Student: How does a binder grip an oily stretch of helix with charged residues at its edge? The target is dephosphorylated heptaprenylglyceryl phosphate O-acetyltransferase: MARRTDRYHVGTTNPLWHMYRTVSFFKVMWCFSIITIGRFSPSLRFKNAMYRTCLRMKIGDRTALALMVMPDTMFPERISIGSNTIIGFNTTILCHEYLTTEYRIGNVTIGSDVLIGANVTILPGVTIGDGAVIGAGSVVHRDILPNERVSSQPLRRHEM

The starting design is an 84-residue minibinder: DEIRRDILAAAELAMAIDEEAESEEEKERYGRRFLRQFGRVLRRVRAQGGRGIYMLILRFLAEDFEEEMPEEYRRELRAILRAQ

A model of the two together, with the target as the first chain:
């Protein structure tokens, strides 16, 4: 099922060379500065307050963003996270995709009581339902149903 | 407190540019207002003994954006940082 993104076609030069035509330089400067501070912050309460007020991220009560979590640097305001959710170490939440012939912008909605493992990549335009569990190292490229448990790369057993 | 007020003002300007500015002239006006407010935040952090890790990060990031920032904006920011 296709992700919910706005798609914008470009000419022969990939859109990363023109990124400031799609988002203001000053917005990116601000967002990147705040996110860089937040990634090194061990304080869950401070980080949530800073992201809510400085980036307009929607973050519910008791939600924990682990160290090195990377919210979208261009459109962090398109991220919505419910209450009591855990976002694991070094997980990336993307609201934009710059491709060679187009760029895409989409929202990410993460429910309440969700467990997202370490090193997960969440692509633009997905919804993760309440109570879902996302295994470490996964790439979330589709909606995840409430209470669904998923992972992208199970361990392979080697016979000895 | 005053640093919180300055931070919120900077955030408001940064996050409003793409939503409220309809022309390049408006984008420039929002950009200059943001730059002035961002400078106030940096100055405030410094005044509170912000020679620590957060001030170092902010200064380093501002310097990293130097190639992307037009020179007139760089001069304006430096003037704001020197004002007392």
């Amino acid at each position: 099922m296709a992700r919910r993104t706005d798609r914008y076609h470009v000419g022969t030069t990939n859109p990363l060379w023109h990124m400031y035509r799609t988002v203001s330089f000053f917005k990116v400067m601000w967002c990147f500065s705040i996110i860089t501070i937040g990634r090194f912050s061990p304080s869950l309460r401070f980080k949530n307050a800073m992201y809510r007020t400085c980036l307009r991220m929607k973050i519910g009560d008791r939600t924990a963003l682990a160290l090195m979590v990377m919210p979208d640097t261009m459109f962090p305001e398109r991220i919505s996270i419910g209450s009591n959710t855990i976002i694991g170490f070094n997980t990336t939440i993307l609201c934009h995709e710059y491709l060679t012939t187009e760029y895409r912008i989409g929202n990410v909605t993460i429910g309440s009581d969700v467990l997202i493992g370490a090193n997960v990549t969440i692509l633009p335009g997905v919804t993760i339902g309440d109570g879902a569990v996302i295994g470490a190292g996964s790439v979330v490229h589709r909606d995840i149903l409430p209470n669904e448990r998923v992972s992208s790369q199970p361990l392979r057993r080697h016979e000895m | 407190d005053e640093i919180r007020r300055d931070i919120l003002a900077a955030a408001e300007l940064a996050m409003a540019i793409d939503e409220e500015a309809e022309s390049e002239e408006e984008k420039e006006r929002y950009g200059r207002r943001f730059l002035r407010q961002f400078g106030r935040v940096l100055r405030r952090v410094r005044a509170q003994g912000g020679r620590g890790i957060y001030m170092l990060i902010l200064r380093f990031l501002a310097e990293d954006f130097e190639e992307e920032m037009p020179e007139e904006y760089r001069r304006e920011l430096r003037a704001i940082l020197r004002a007392q």

Tutor: It has to cover nonpolar side chains while accommodating the polar groups nearby. All structures and outcomes here are computed rather than measured, so real binding may differ.

Student: Before I order M15A, does it hurt binding?

Tutor: Yes, predicted binding suffers. M15, on binder helix 1, lies against target K27, C31, L55, R56 and E77, and the mutant cannot be placed reliably. Alanine is probably too short to span that patch.

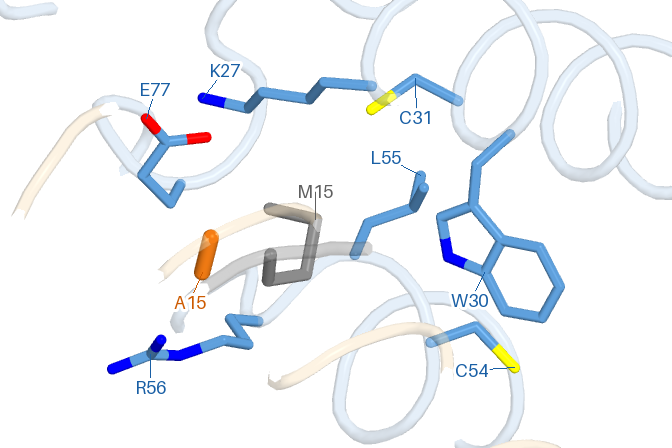
M15A, with the old side chain gray, the new one orange, and target residues including K27, L55 and R56 blue. Only one of the repeated predictions is pictured each time, with dashes for its possible hydrogen bonds; the discussion ignores those that don't recur across predictions.

Student: What is expected of E12D+G31A+Y73F relative to the baseline?

Tutor: Likely impaired, with no dependable pose. In the baseline, E12 forms a salt bridge with target R56, while G31 grazes target F26 and Y73 rests on it. A shorter acid, an added methyl and a lost hydroxyl arrive together, so none can be blamed alone.

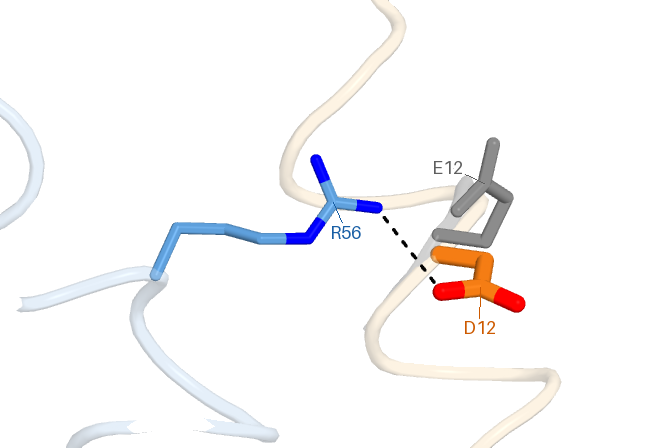
E12D beside target R56.

Student: Your verdict on F65Y: tighter, looser or the same?

Tutor: Looser, by prediction. F65, on helix 3, sits among target F25, M29 and F32, and tyrosine leaves the pose uncertain. Its hydroxyl may give up water without finding a partner in that greasy cluster.

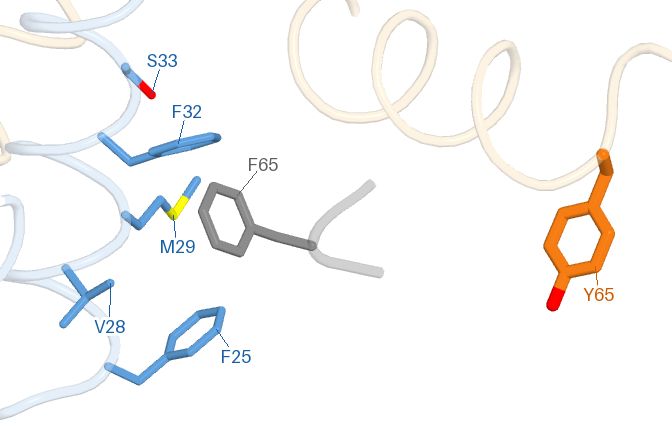
F65Y laid onto the baseline pose, near target F25, M29 and F32.

Student: Were the binder to carry E68S, how would it fare?

Tutor: Likely on par, so the baseline stays. Loop residue E68 leans on target F25, whereas serine only brushes target Y20 and F25. Binder F38 also loses target W30, and binder M69 loses target M29. The glutamate's charge seems dispensable.

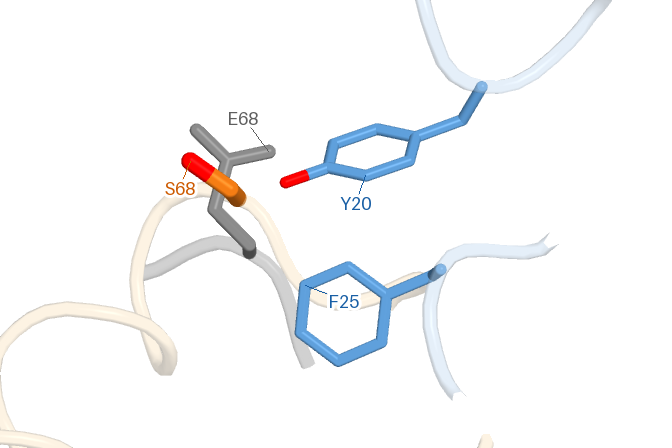
E68S with target Y20 and F25.

Student: How does A9K+Y73F alter recognition?

Tutor: Predicted recognition worsens, and no reliable pose emerges. A9 has no steady target contact, while Y73, on helix 4, meets target F26. Two poorer mutants now share Y73F, hinting that the hydroxyl matters, though neither isolates it.

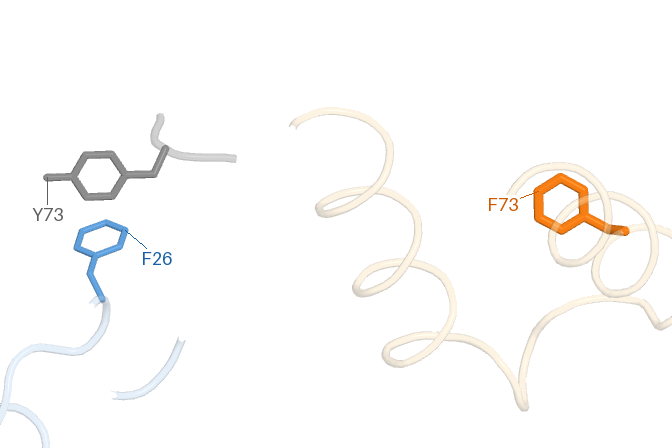
Y73F laid onto the baseline pose, beside target F26.

Student: Would ordering D18W cost me binding?

Tutor: Yes, binding is expected to suffer. D18, on helix 1, touches target V23 and hydrogen-bonds to the backbone of target S24. The mutant has no trustworthy placement, perhaps because a bulky indole cannot replace the carboxylate as an acceptor.

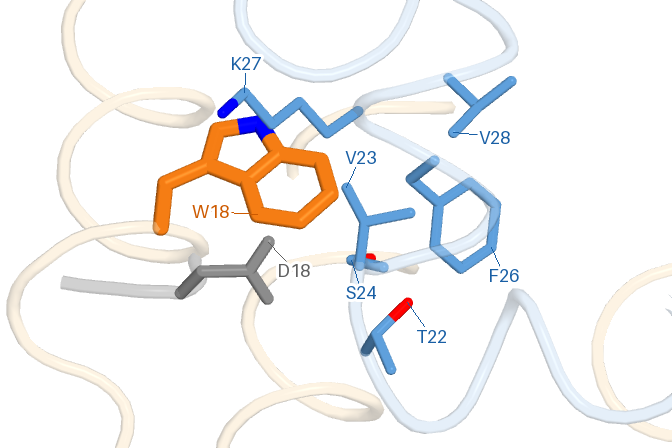
D18W laid onto the baseline pose, near target V23, S24 and K27.

Student: And the expected outcome of D18S?

Tutor: Likely impaired, again without a secure pose. Serine can hydrogen-bond but may not reach the target's S24 backbone. With large and small replacements both losing, aspartate's particular length and charge appear useful.

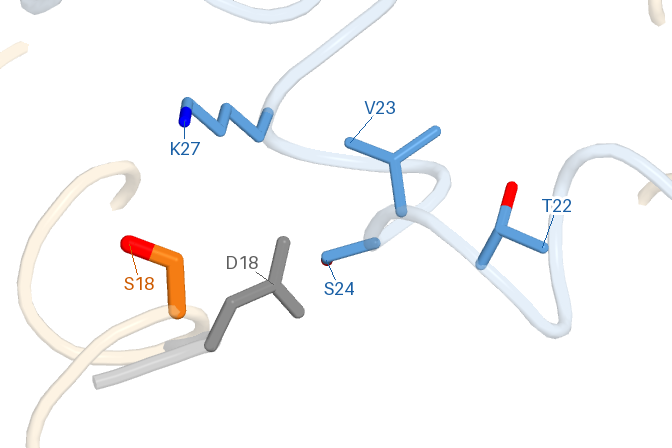
D18S with target T22, V23, S24 and K27.

Student: Is F60I+L77F tighter, looser or the same?

Tutor: Tighter in the prediction, and it becomes the baseline. Binder position 60 has no steady target contact before or after. On helix 4, F77 reaches target M29, which leucine does not, and binder L35 gains that contact as M69 loses it. Aromatic rings suit methionine, but either change could be responsible.

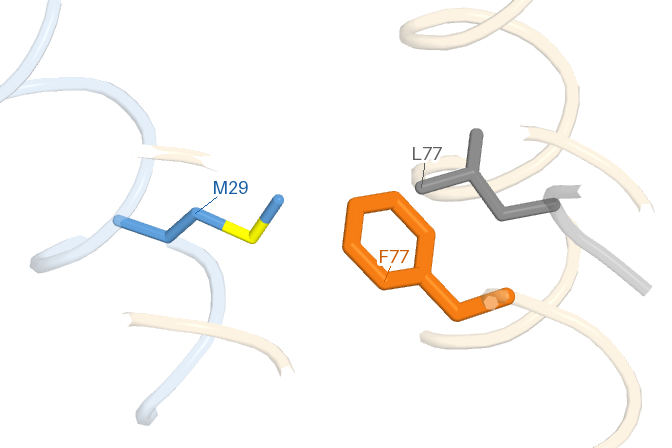
L77F beside target M29.

Student: How would a binder carrying Y54F+L61H fare?

Tutor: Likely far worse, with its placement unresolved. On baseline helix 3, Y54 meets target I37, and L61 covers target F32, S33 and T36. Polar histidine may suit that surface poorly, though the missing tyrosine hydroxyl could also contribute.

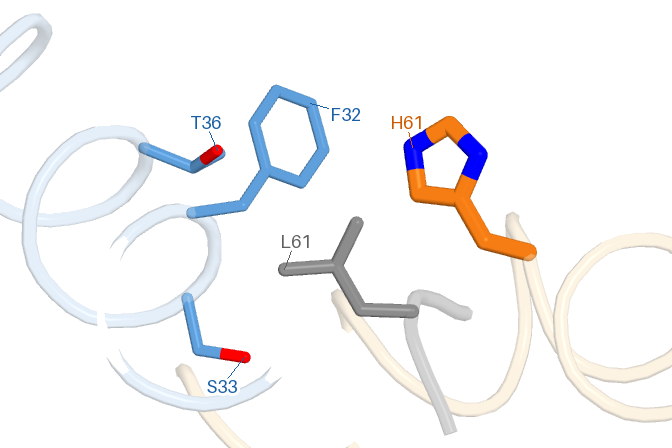
L61H laid onto the baseline pose, near target F32, S33 and T36.

Student: What does F34P do to recognition?

Tutor: Predicted recognition worsens sharply. F34 nestles against target F26, M29 and W30, and the mutant finds no convincing pose. Proline removes the ring and, lacking a backbone amide hydrogen, probably disrupts helix 2 too.

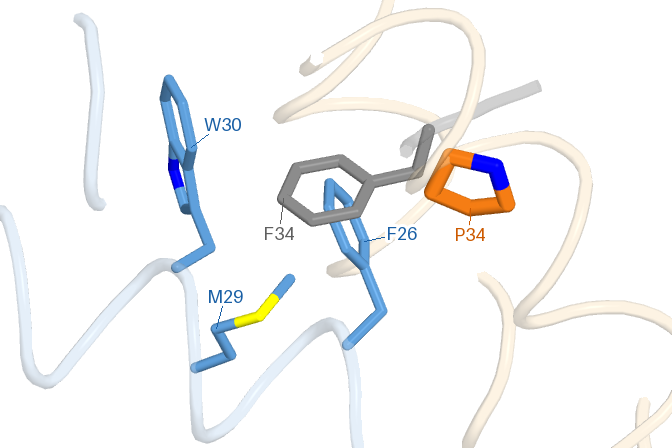
F34P with target F26, M29 and W30.

Student: Before G31V goes on the order sheet, does it hurt?

Tutor: No, it is predicted to be essentially neutral, and the baseline keeps glycine. Valine turns a glancing contact with target F26 into packing, and binder M69 and P70 also gain that ring. Extra contact need not bring improvement.

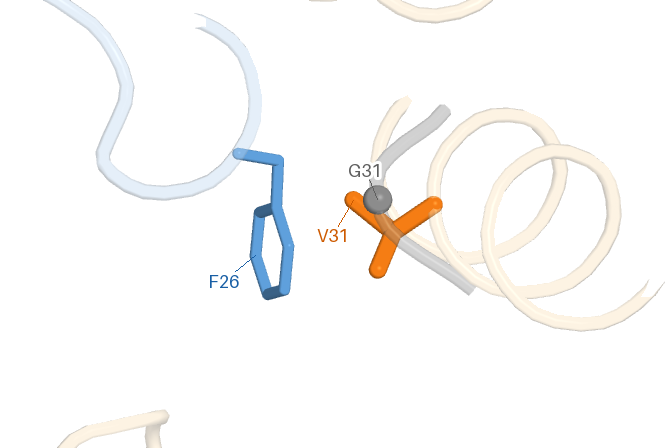
G31V beside target F26.

Student: Report the expected outcome of M15R against the baseline.

Tutor: Likely impaired. Of methionine's partners, arginine keeps only target R56, putting two positive charges close together, where they plausibly repel. Binder I17 gains target F26, but binder D18, L35 and Y54 lose packing against target S24, M29 and I37, respectively.

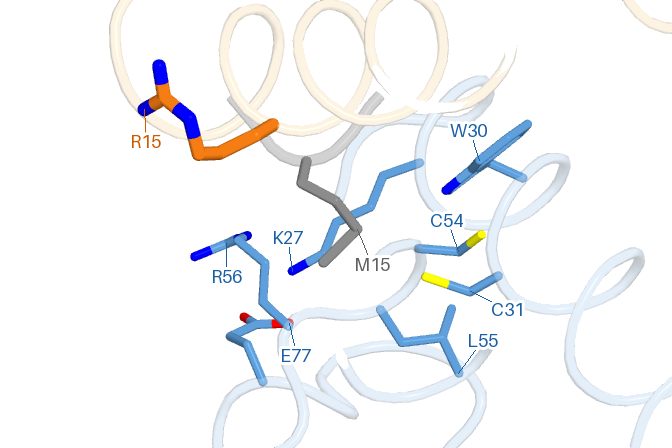
M15R near target K27, L55, R56 and E77.

Student: What is the verdict on A11L+A14F+F34I?

Tutor: Much looser, as modelled, with no credible pose. All three original residues touch target W30, and A11 also meets target C54. Enlarging the alanines may crowd the tryptophan while isoleucine removes its aromatic neighbour, but these effects cannot be separated.

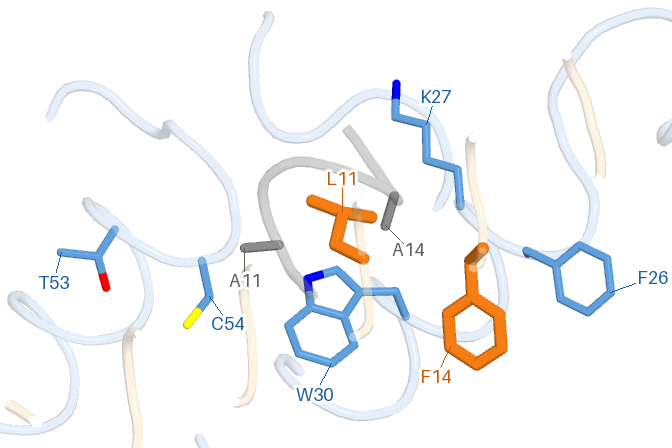
A11L and A14F near target F26, W30 and C54.

Student: Suppose the binder carries I57L. How does it fare?

Tutor: Likely far better, making this the baseline. Residue 57 shifts from target T36 to I37. Binder L56 gains target T36, and binder I60 gains target F32 and T36. Meanwhile binder Y54 and L58 release target I37, and binder L35 releases target M29. Leucine branches farther from the backbone and favors helices, which may let helix 3 seat better.

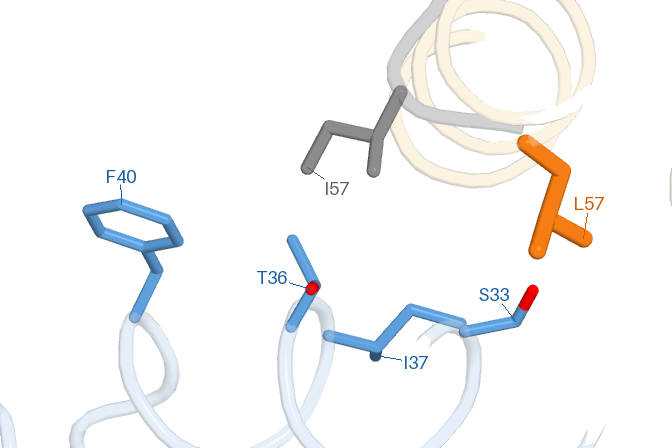
I57L with target S33, T36, I37 and F40.

Student: How does E12D+G31A+E68P affect recognition?

Tutor: Predicted recognition improves, and all three changes carry forward. D12 makes a salt bridge with target R56, which E12 now scarcely reaches. A31 settles against target F26, and P68 keeps target F25, possibly stiffening the loop. Binder F77 gains target M29, although M15 loses target C31 and E77, and binder E19 nears that like-charged E77.

The first two changes also appear in the poorer mutant with Y73F. Both the baseline and the third change differ here, so proline cannot take sole credit.

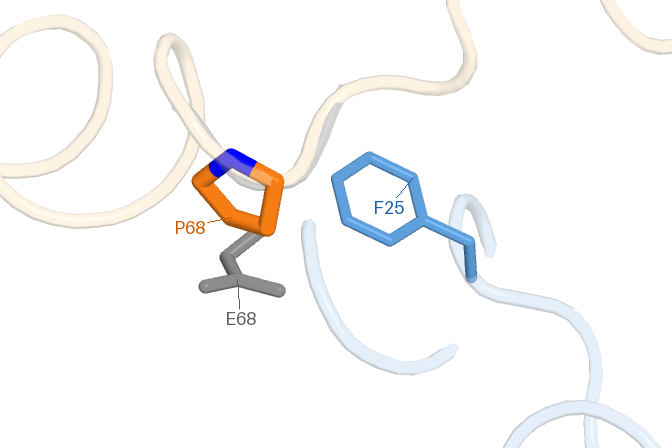
E68P beside target F25.

Student: If I order M15W+I53V+F77N, does binding suffer?

Tutor: Yes, severely in the prediction, and the pose becomes unreliable. In the baseline, M15 contacts target K27, L55 and R56, I53 skims target I37 and F46, and F77 meets target M29. Tryptophan may be too bulky or asparagine too polar, but no change is isolated.

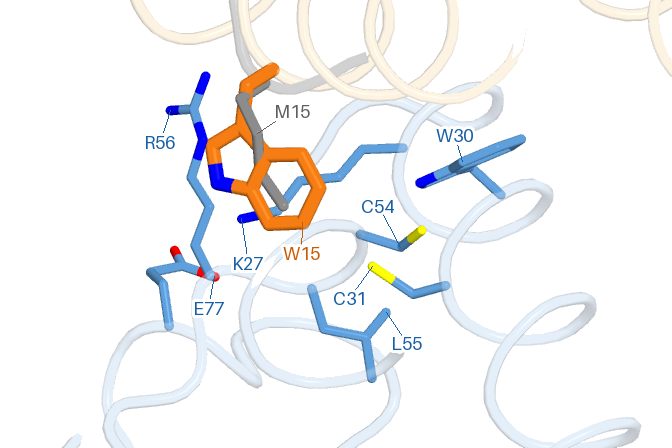
M15W near target K27, L55 and R56.

Student: What outcome should I expect from A62E?

Tutor: Likely greatly impaired. Neither side chain steadily touches the target, so direct contacts don't explain it. Binder L56 and L57 lose target I37 and binder M69 loses target F26, while M15 regains target E77. Perhaps the larger, charged residue disturbs the binder's own packing.

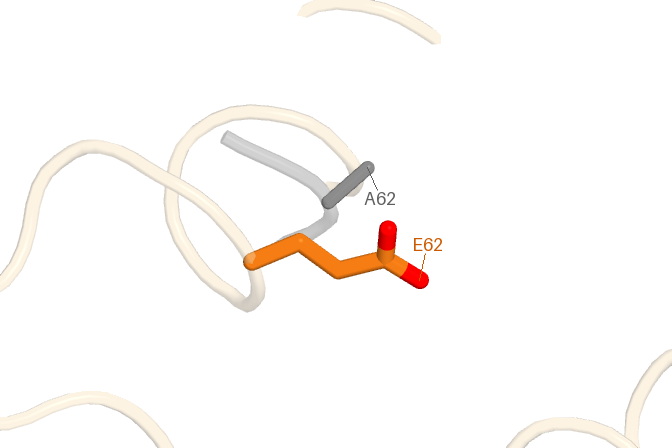
A62E, with no target residue close enough to draw.

Student: Tighter, looser or the same for I60F?

Tutor: Much looser, by prediction. Both side chains contact target F32 and T36, while binder L56 moves from target I37 to F40. Restoring the original ring may displace helix 3, though the contacts hardly explain so large a loss.

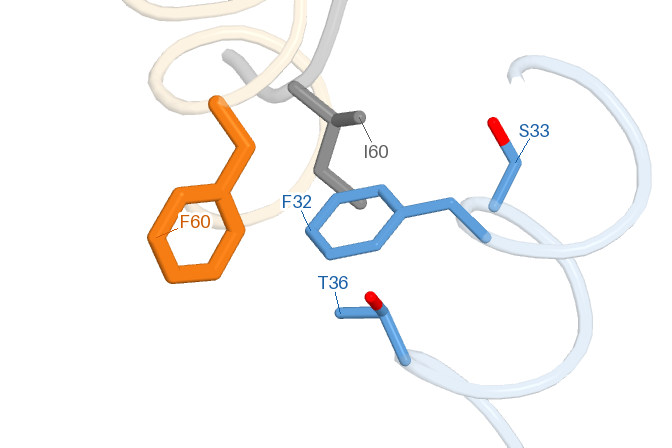
I60F with target F32, S33 and T36.

Student: Which design comes out best overall?

Tutor: The one carrying E12D+G31A+I57L+F60I+E68P+L77F. It is predicted to be far better than the start, with a confidently modelled interface: DEIRRDILAAADLAMAIDEEAESEEEKERYARRFLRQFGRVLRRVRAQGGRGIYMLLLRILAEDFEEPMPEEYRREFRAILRAQ

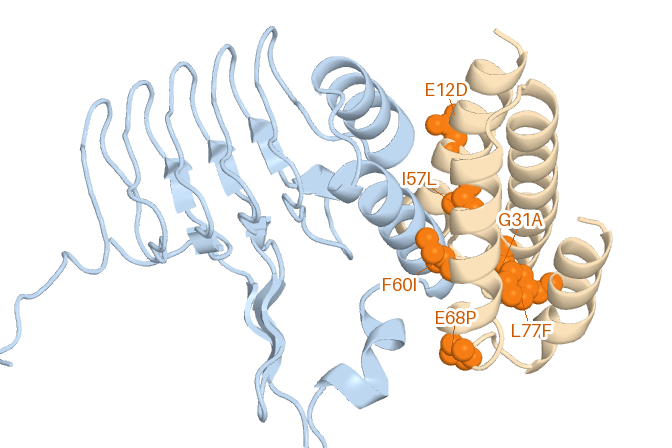
The final complex, with the target pale blue, the binder pale orange and side chains differing from the start as orange spheres.

Student: What does this target want from a binder?

Tutor: The predictions favor a closely fitted nonpolar face. Small A11 and A14, with aromatic F34 and F38, surround target W30. Binder F65, Y73 and F77 supply rings for the target's F25, F26 and M29 patch, while binder positions 31 and 68 tolerate some variety. On helix 3, leucine at 57 against target I37 is the clearest single gain, and isoleucine at 60 beats phenylalanine beside target F32 and T36.

At the polar edge, they favor flexible M15, D18 for the target's S24 backbone, and an acid at 12 facing target R56. They disfavor alanine or arginine at 15, serine or tryptophan at 18, proline at 34, glutamate at 62 and a hydroxyl at 65. Bulk at 11 and 14, histidine at 61 and phenylalanine at 73 also look risky, though that evidence comes only from combined changes.